# Antibody substitutions against nitrogen regulatory protein P-II

The antibody Fv studied here covers a patch of helices and adjoining loops on nitrogen regulatory protein P-II from Pseudomonadota.

Target sequence: MKEIKAFIHRNRVADVVHALRAAGFNNISVVDVKGMLKALDSREEQYSIEIGEKVIAEAKLELVCAADQVDLAVEVIRKNARTGRRHAGSIYVTGIDAAFPIDG

Starting antibody: VH: QVQLQQSGPRLVRPSQTLSLTCAISGDSGKPGIVELSWIRQSPSRGLEWLGKTLLLQEPFNDYAVSVKSRITVNPDTSRNQFTLQLNSVTPEDTALYYCAREELLKGLEKNFYWGQGTLVTVSS VL: QSALTQPASVSGSPGQSITISCTGTSSDVEDFYFVSWYQQHPDKAPKVLLYDDSKRASGVSSRFSGSKSGNTASLTISGLQAEDQADYHCSSETGDKQWVFGGGTKLTVL

Predicted complex (target, then binder):
């Protein structure tokens, strides 16, 4: 099994999630993040009083899938996360050593 | 080997609907993503993408801004074909129309197929 | 309204290498996304040569290569042959889920 993490612009989340669900990926987690790693174009930076620094409103998408579905998931995210800017995000794929369900 | 065969009228009058069909024959196995597109070509505008549909569990469509109010791309997997409908045509829609199919394979490799084109004239 | 700019024509002799450029216009298109290159002979449909900036489509000779730097993508044809005489187009996808083509370049093999 593989884990996919995607850091994308917050305004692209709806289109990306819709496309992933249409492709059969239904177990998607989304987290709002304040981006300081410059993975996205800094032109949209805004000051965050909470952090005391300039940040970009990003989202982190996470999903887990079979290894043979990674290419599909990556391409769906790539096609739908573009912003027309130099840097529109990043996708990371990692292996999962073990997975344990939580009953109840 | 996949082949795309186009059909449809060569002459359409202004204000009517242009309707073209692209039939797909052959098989390349089970690709991950299939993308079906319509593109047109004219001397004054060159190649213009019109719209596409991604054949997911539910079709996912994108259309060119210039035609989005007038265009529909409809896949028909039961007949192994897809159609273009372009409403309210004008002489500016006169062009050579192509259908195209893109297949995503394992390892992010892709196959590409184009129809041979259908020249459509819009004139009274 | 962004466009991709290509030279109208280029020429070369058999055995030479030539390069065709494709440049984004507008300040909002700083990098191209998924640049593709197409070859089109007269009265034929375009054929994909390269996709994803530099990947060759199946069956395309290694004489065709692609690169991208800044706002400019380049198609290079090495060992030019008579059958390479054709129109060449580039395309790119944009962040607004649009797909745009360059104006095309006519290659003449002398």
């Amino acid at each position: 099994m593989k884990e996919i993490k995607a850091f994308i612009h917050r305004n692209r989340v709806a289109d990306v999630v819709h496309a992933l669900r249409a492709a059969g990926f239904n177990n998607i987690s989304v987290v709002d993040v304040k981006g300081m790693l410059k993975a996205l174009d800094s032109r949209e930076e805004q000051y965050s009083i909470e952090i005391g620094e300039k940040v970009i409103a990003e989202a982190k998408l996470e999903l887990v899938c079979a290894a043979d579905q990674v290419d599909l998931a990556v391409e769906v995210i790539r096609k739908n996360a573009r912003t027309g800017r130099r840097h529109a995000g990043s996708i990371y794929v990692t292996g999962i050593d073990a997975a344990f369900p939580i009953d109840g | 080997q996949v082949q795309l065969q186009q059909s449809g009228p060569r002459l359409v009058r202004p204000s009517q609907t242009l309707s073209l069909t692209c039939a797909i024959s052959g098989d390349s196995g089970k690709p991950g993503i299939v993308e079906l597109s319509w593109i047109r070509q004219s001397p004054s505008r060159g190649l213009e993408w019109l719209g596409k549909t991604l054949l997911l569990q539910e079709p996912f469509n994108d259309y060119a801004v210039s035609v989005k109010s007038r265009i529909t791309v409809n896949p028909d997997t039961s007949r192994n074909q897809f159609t273009l409908q372009l409403n309210s045509v004008t002489p500016e829609d006169t062009a050579l129309y192509y259908c195209a199919r893109e297949e995503l394979l394992k390892g992010l490799e892709k196959n590409f197929y184009w129809g041979q084109g259908t020249l459509v004239t819009v004139s009274s | 309204q962004s466009a991709l700019t290509q030279p109208a024509s280029v020429s070369g002799s058999p055995g030479q290498s030539i390069t065709i450029s494709c440049t984004g216009t507008s300040s909002d298109v700083e990098d191209f996304y998924f640049v593709s290159w197409y070859q089109q002979h007269p009265d034929k449909a375009p054929k994909v040569l390269l996709y994803d900036d530099s990947k060759r489509a199946s069956g395309v000779s290694s004489r065709f290569s692609g690169s991208k730097s800044g706002n400019t993508a380049s198609l290079t044809i090495s060992g030019l042959q008579a059958e390479d005489q054709a129109d060449y187009h580039c395309s790119s996808e944009t962040g607004d889920k649009q797909w745009v083509f360059g104006g095309g370049t006519k290659l003449t093999v002398l």

All structures and changes in binding are predictions, not measurements. Antibody residues carry H: (heavy chain) or L: (light chain), target residues have no prefix, and numbering is sequential along each chain. Each round modifies the incumbent, the best design so far.

## Round 1

The substitutions are G to A at position H:32, E to W at H:35 and E to K at L:30. H:G32 grazes L72, H:E35 salt-bridges K79, and L:E30 pairs with R43 and hydrogen-bonds to the R86 backbone. Do they strengthen or weaken the predicted complex?

They weaken it. No reliable pose emerges, but removing acids from beside basic target residues is a plausible cause.

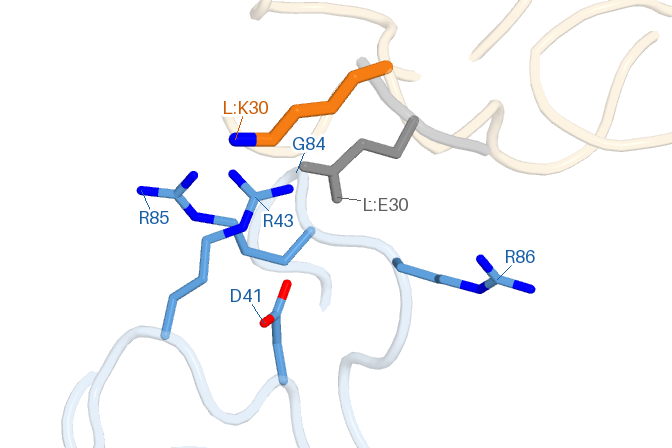
E to K at L:30 is overlaid on the earlier pose near R43 and R86, with the old side chain gray, the new orange and target residues blue. Here and below, any dashes link polar atoms that lie close in one sampled model; the text follows the consensus of the predictions, so the two can differ.

## Round 2

F to I at position H:60 replaces a ring resting on H18 and A19. Is this variant predicted to bind worse than the incumbent?

No, far better, and it takes over. H:I60 also reaches A22, and the pose shifts, bringing H:I33 against V76 and K79 and parting H:K52 from the like-charged K79. The smaller, branched side chain probably seats better against this helix.

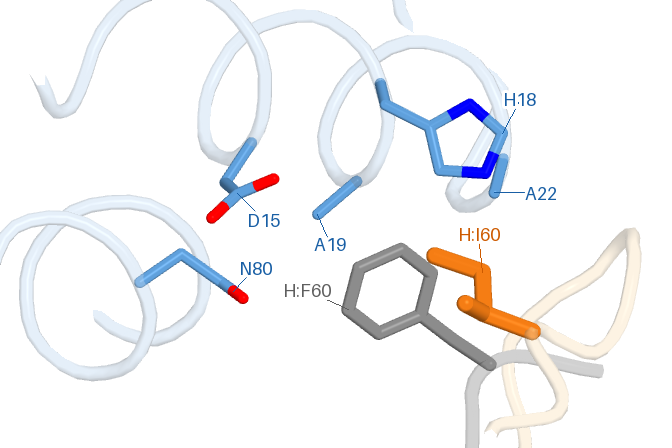
F to I at H:60 appears with H18, A19 and A22.

## Round 3

K to G at position L:97 removes a lysine that now salt-bridges D15. Would the modelled antibody hold on more firmly?

No, far less firmly. Its placement becomes uncertain, and the lost charge pair is the likeliest explanation, though glycine may also loosen the loop.

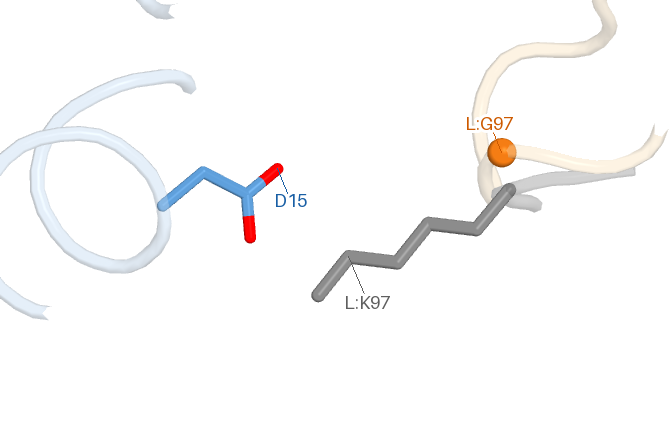
K to G at L:97 is overlaid on the earlier pose beside D15.

## Round 4

V to Y at position L:29 accompanies K to Y at L:97. The valine skims R43 and R85, while the lysine pairs with D15. Should these go forward?

No; they are predicted to undermine binding severely. There is no dependable pose, but losing the lysine could suffice, as in round 3.

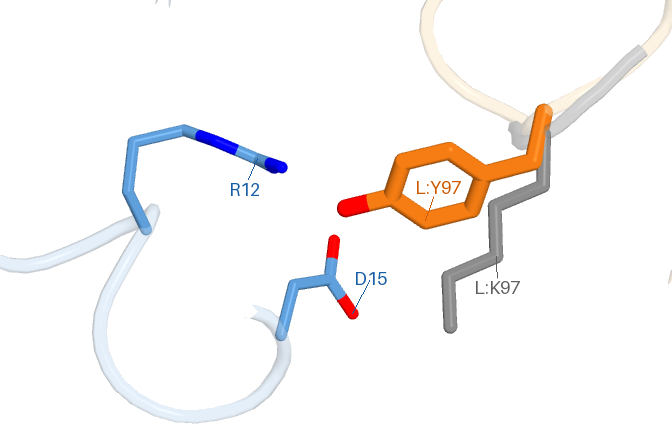
K to Y at L:97 is overlaid on the earlier pose near R12 and D15.

## Round 5

E to W at position H:35 and E to Y at L:30 replace acids, the first paired with K79, the second with R43 and R85. Are they likely to strengthen binding?

No, predicted binding falls sharply, and the pose is unresolved. Bulky neutral rings cannot form those salt bridges, which may explain it, although neither substitution is tested alone.

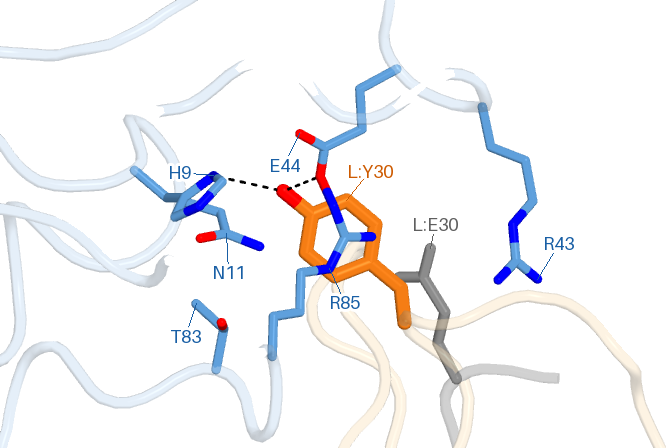
E to Y at L:30 appears with R43, E44 and R85.

## Round 6

F to E at position L:34 comes with D to W at L:52. L:F34 lies against R82 and G84, and L:D52 salt-bridges R82. Is binding expected to be weaker or stronger?

Much weaker. No trustworthy pose results, perhaps because R82 loses its aromatic and acidic partners together.

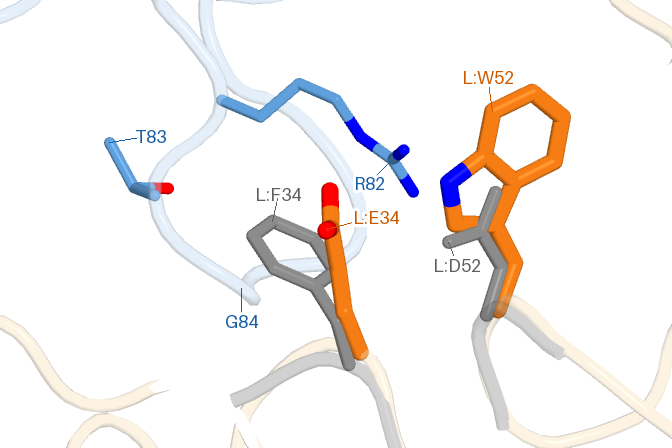
F to E at L:34 and D to W at L:52 are overlaid on the earlier pose near R82 and G84.

## Round 7

This round makes L to Q at position H:54, Y to V at L:33 and F to Q at L:34. H:L54 contacts K79, L:Y33 meets T83, and L:F34 covers R82 and G84. Does the computed complex strengthen or weaken?

It weakens greatly. In a shifted pose, the new side chains only brush the target, and R82 trades L:D52 for L:E93. Lost packing is the likely cost.

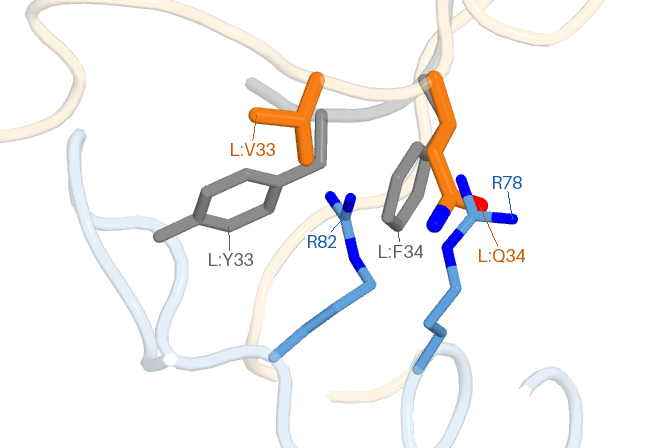
F to Q at L:34 and Y to V at L:33 appear near R78 and R82, with the old antibody overlaid on the new pose.

## Round 8

I to L at position H:33 joins E to D at H:35 and V to I at L:29. H:I33 touches E75, V76 and K79, H:E35 packs and pairs with K79, and L:V29 skims R43 and R85. Is predicted binding worse than the incumbent's?

Yes, worse. The pose shifts, H:L33 exchanges V76 for L72, and L:I29 makes no lasting contact. H:D35 keeps the salt bridge without the packing, so the acid's length may matter.

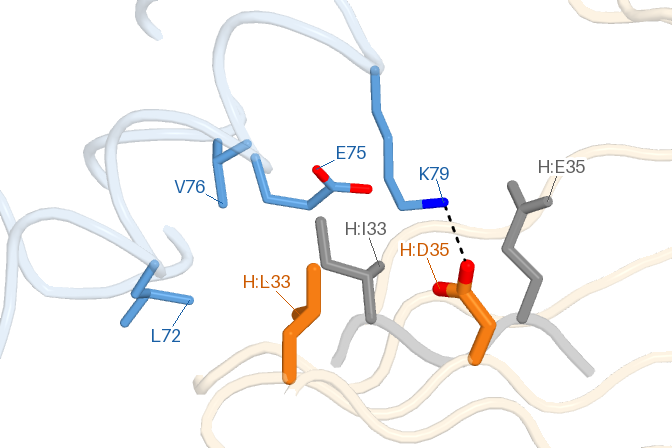
I to L at H:33 and E to D at H:35 appear with L72, E75, V76 and K79.

## Round 9

L to Y at positions H:104 and H:105 replaces leucines that respectively lean on K79 and graze E75. Would the modelled grip be firmer?

Yes, firmer, and this becomes the incumbent. The tyrosines make the same contacts as before, but H:G107 gains a backbone hydrogen bond to E75, and H:L108 settles against K79 and R82. The benefit may come indirectly, through the loop's shape.

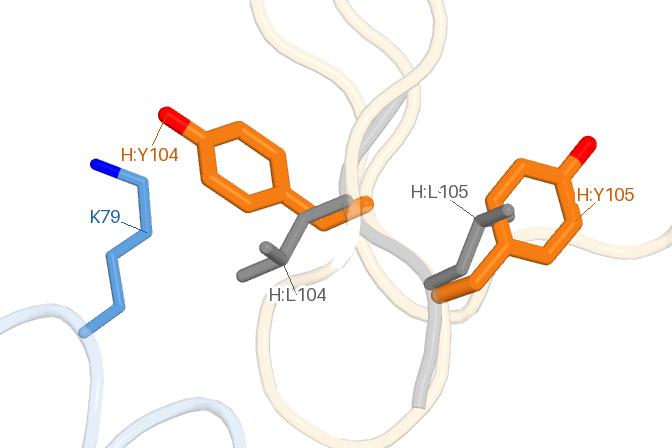
L to Y at H:104 and H:105 appears with K79.

## Round 10

I to E at position H:33 accompanies G to A at H:107. The isoleucine sits against E75, V76 and K79, and the glycine's backbone bonds to E75. Should these be kept?

No; predicted binding suffers badly. H:E33 loses touch with E75, possibly through charge repulsion, while H:A107 lacks the hydrogen bond and merely brushes R78. Either could be responsible.

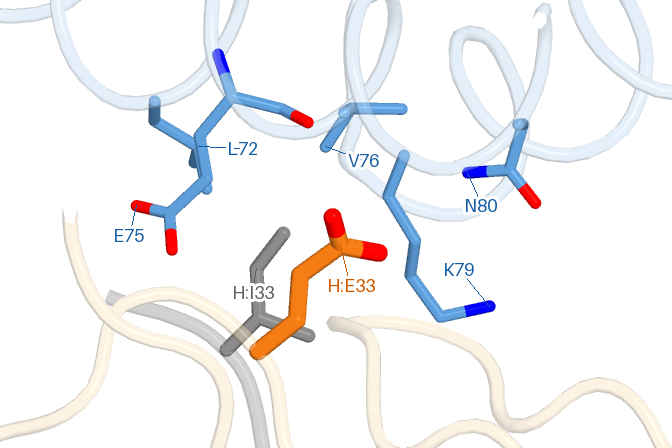
I to E at H:33 appears with E75, V76 and K79.

## Round 11

L to K at position H:56 comes with G to L at H:107. H:L56 covers A19, A22 and A23, while H:G107 bonds to E75. Is stronger binding likely?

No, it is predicted to be far weaker, with no clear pose. Alanines offer a lysine no countercharge, and leucine may distort the loop at H:107.

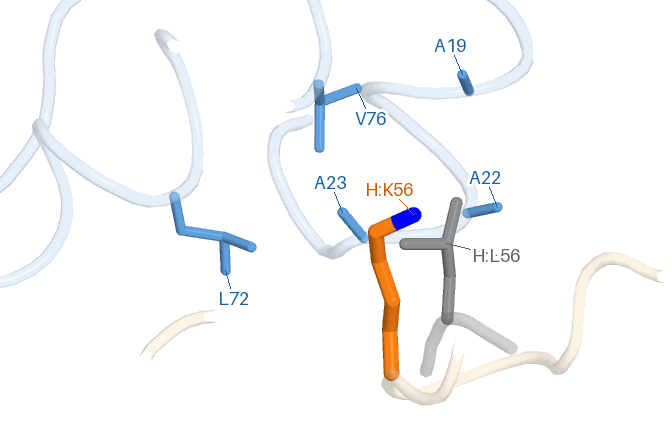
L to K at H:56 appears with A19, A22 and A23.

## Round 12

F to Y at position L:34 adds a hydroxyl to the ring against R82 and G84. Would binding be weaker or stronger?

Probably neither; the predictions are roughly equal, so the incumbent stays. Tyrosine keeps the packing and hydrogen-bonds to the T83 and G84 backbone, while H:K106 pairs with D71. These polar gains may only repay the cost of displacing water.

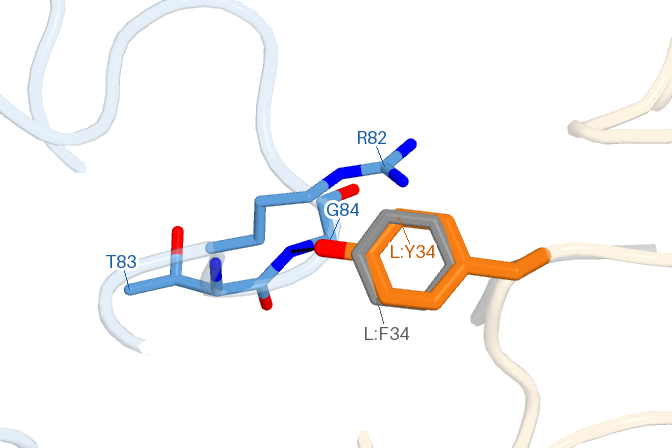
F to Y at L:34 appears with R82, T83 and G84.

## Round 13

G to L at position H:32 joins I to L at H:33 and Y to F at L:33. H:G32 grazes L72, H:I33 contacts E75, V76 and K79, and L:Y33 now only skims G84. Do they strengthen or weaken the predicted complex?

They strengthen it and are carried forward. H:L32 lies against D71 and E75, H:L33 keeps isoleucine's partners, and L:F33 has no stable contact. H:K106 gains a salt bridge to D71 as L:E30 loses its bridge to R43. Added packing at H:32 plausibly helps, though its share is not isolated.

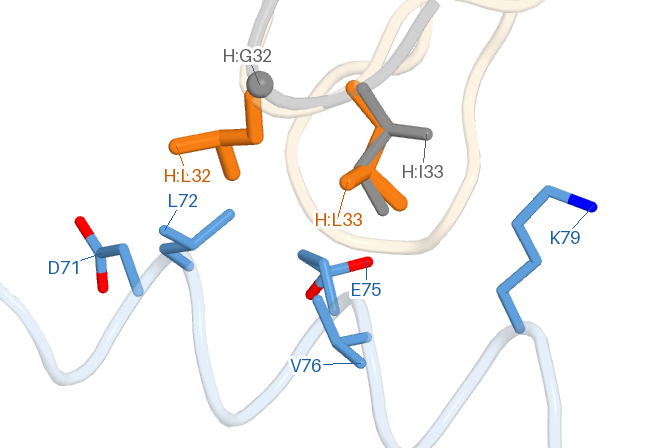
G to L at H:32 and I to L at H:33 appear with D71, E75, V76 and K79.

## Round 14

The substitutions are L to M at position H:32, L to D at H:108 and K to N at L:97. H:L32 touches D71 and E75, H:L108 spans R78, K79 and R82, and L:K97 pairs with D15. Is computed binding worse than the incumbent's?

Yes, worse. Methionine preserves its contacts, but H:D108 trades packing for a salt bridge to R78 beside the like-charged E75, and L:N97 hardly reaches D15. Those losses probably outweigh the new bridge.

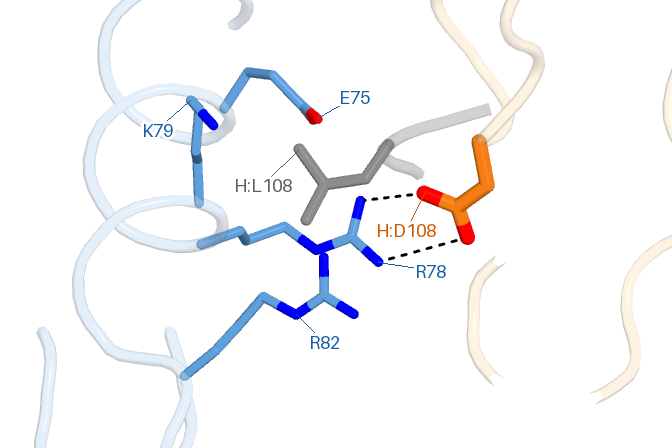
L to D at H:108 appears with E75, R78, K79 and R82.

## Round 15

L to F at position H:54 and F to S at L:32 replace residues resting on K79 and R85, respectively. Would the modelled antibody hold on more firmly?

No, about as firmly, and the incumbent stays. H:F54 still meets K79, while L:S32 just brushes T83 and G84. Both positions seem tolerant, unless their effects cancel.

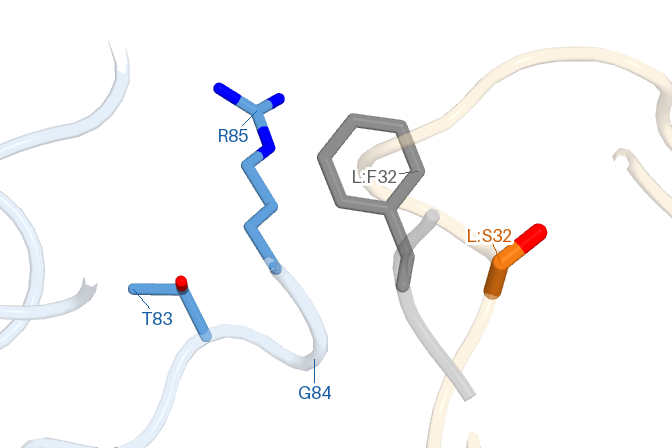
F to S at L:32 appears with T83, G84 and R85.

## Round 16

L to V at position H:33 accompanies G to E at H:107 and F to V at L:34. H:L33 contacts E75, V76 and K79, H:G107 bonds to E75, and L:F34 covers R82 and G84. Should these go forward?

No; they are expected to undermine binding. Both valines seem too short to pack well. H:E107 keeps the backbone bond and pairs with R78, but puts negative charge near E75.

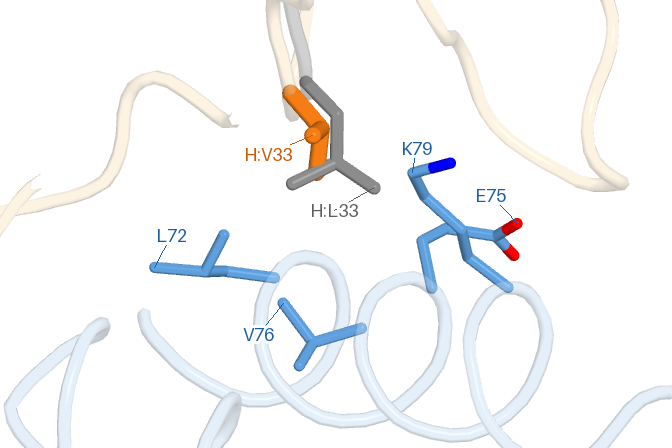
L to V at H:33 appears with L72, E75, V76 and K79.

## Round 17

L to N at position H:56 replaces the leucine over A19, A22 and A23. Is it likely to strengthen binding?

No, predicted binding weakens. Asparagine loses A19, and K79 slips away from H:L33 and H:L54. A polar amide probably suits this methyl-rich patch poorly, consistent with round 11.

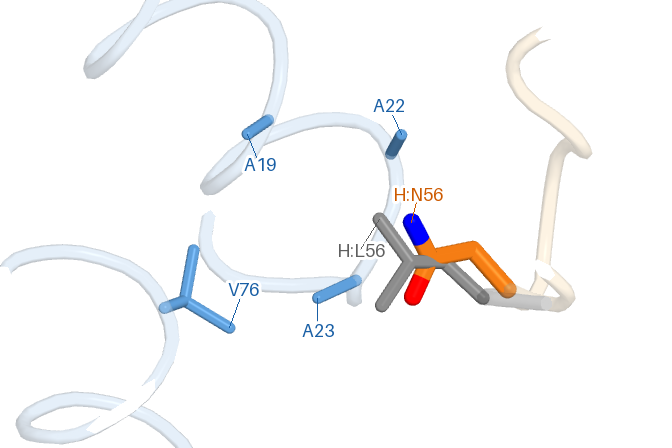
L to N at H:56 appears with A19, A22 and A23.

## What the target wants

The best design comes from round 13, includes the substitutions of rounds 2 and 9, and is predicted to bind far better than the start.

Final antibody: VH: QVQLQQSGPRLVRPSQTLSLTCAISGDSGKPLLVELSWIRQSPSRGLEWLGKTLLLQEPINDYAVSVKSRITVNPDTSRNQFTLQLNSVTPEDTALYYCAREEYYKGLEKNFYWGQGTLVTVSS VL: QSALTQPASVSGSPGQSITISCTGTSSDVEDFFFVSWYQQHPDKAPKVLLYDDSKRASGVSSRFSGSKSGNTASLTISGLQAEDQADYHCSSETGDKQWVFGGGTKLTVL

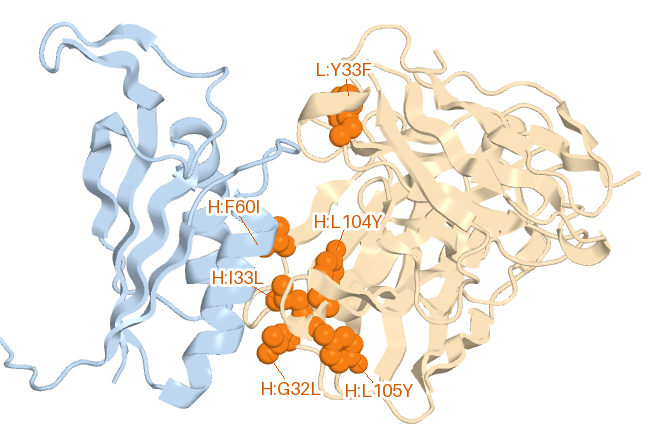
The final complex shows the target in pale blue and the antibody in pale orange, with side chains that differ from the start as orange spheres.

The predictions favor aliphatic side chains on the helices: H:L56 and H:I60 over the alanine patch, and H:L32, H:L33 and H:L108 along the stretch from D71 to R82. They also favor tyrosines at H:104 and H:105 together, glycine at H:107 and an aromatic ring at L:34. Complementary charges complete the interface, with L:K97 at D15, H:E35 at K79, L:D52 at R82 and H:K106 at D71.

The evidence is cleanest for H:56, H:60 and L:97, where single substitutions change the outcome; the rest leans mostly on combined changes and modelled contacts. The predictions disfavor polar groups over the alanines, acids beside E75, shortened packing residues and bulky rings in place of salt bridges.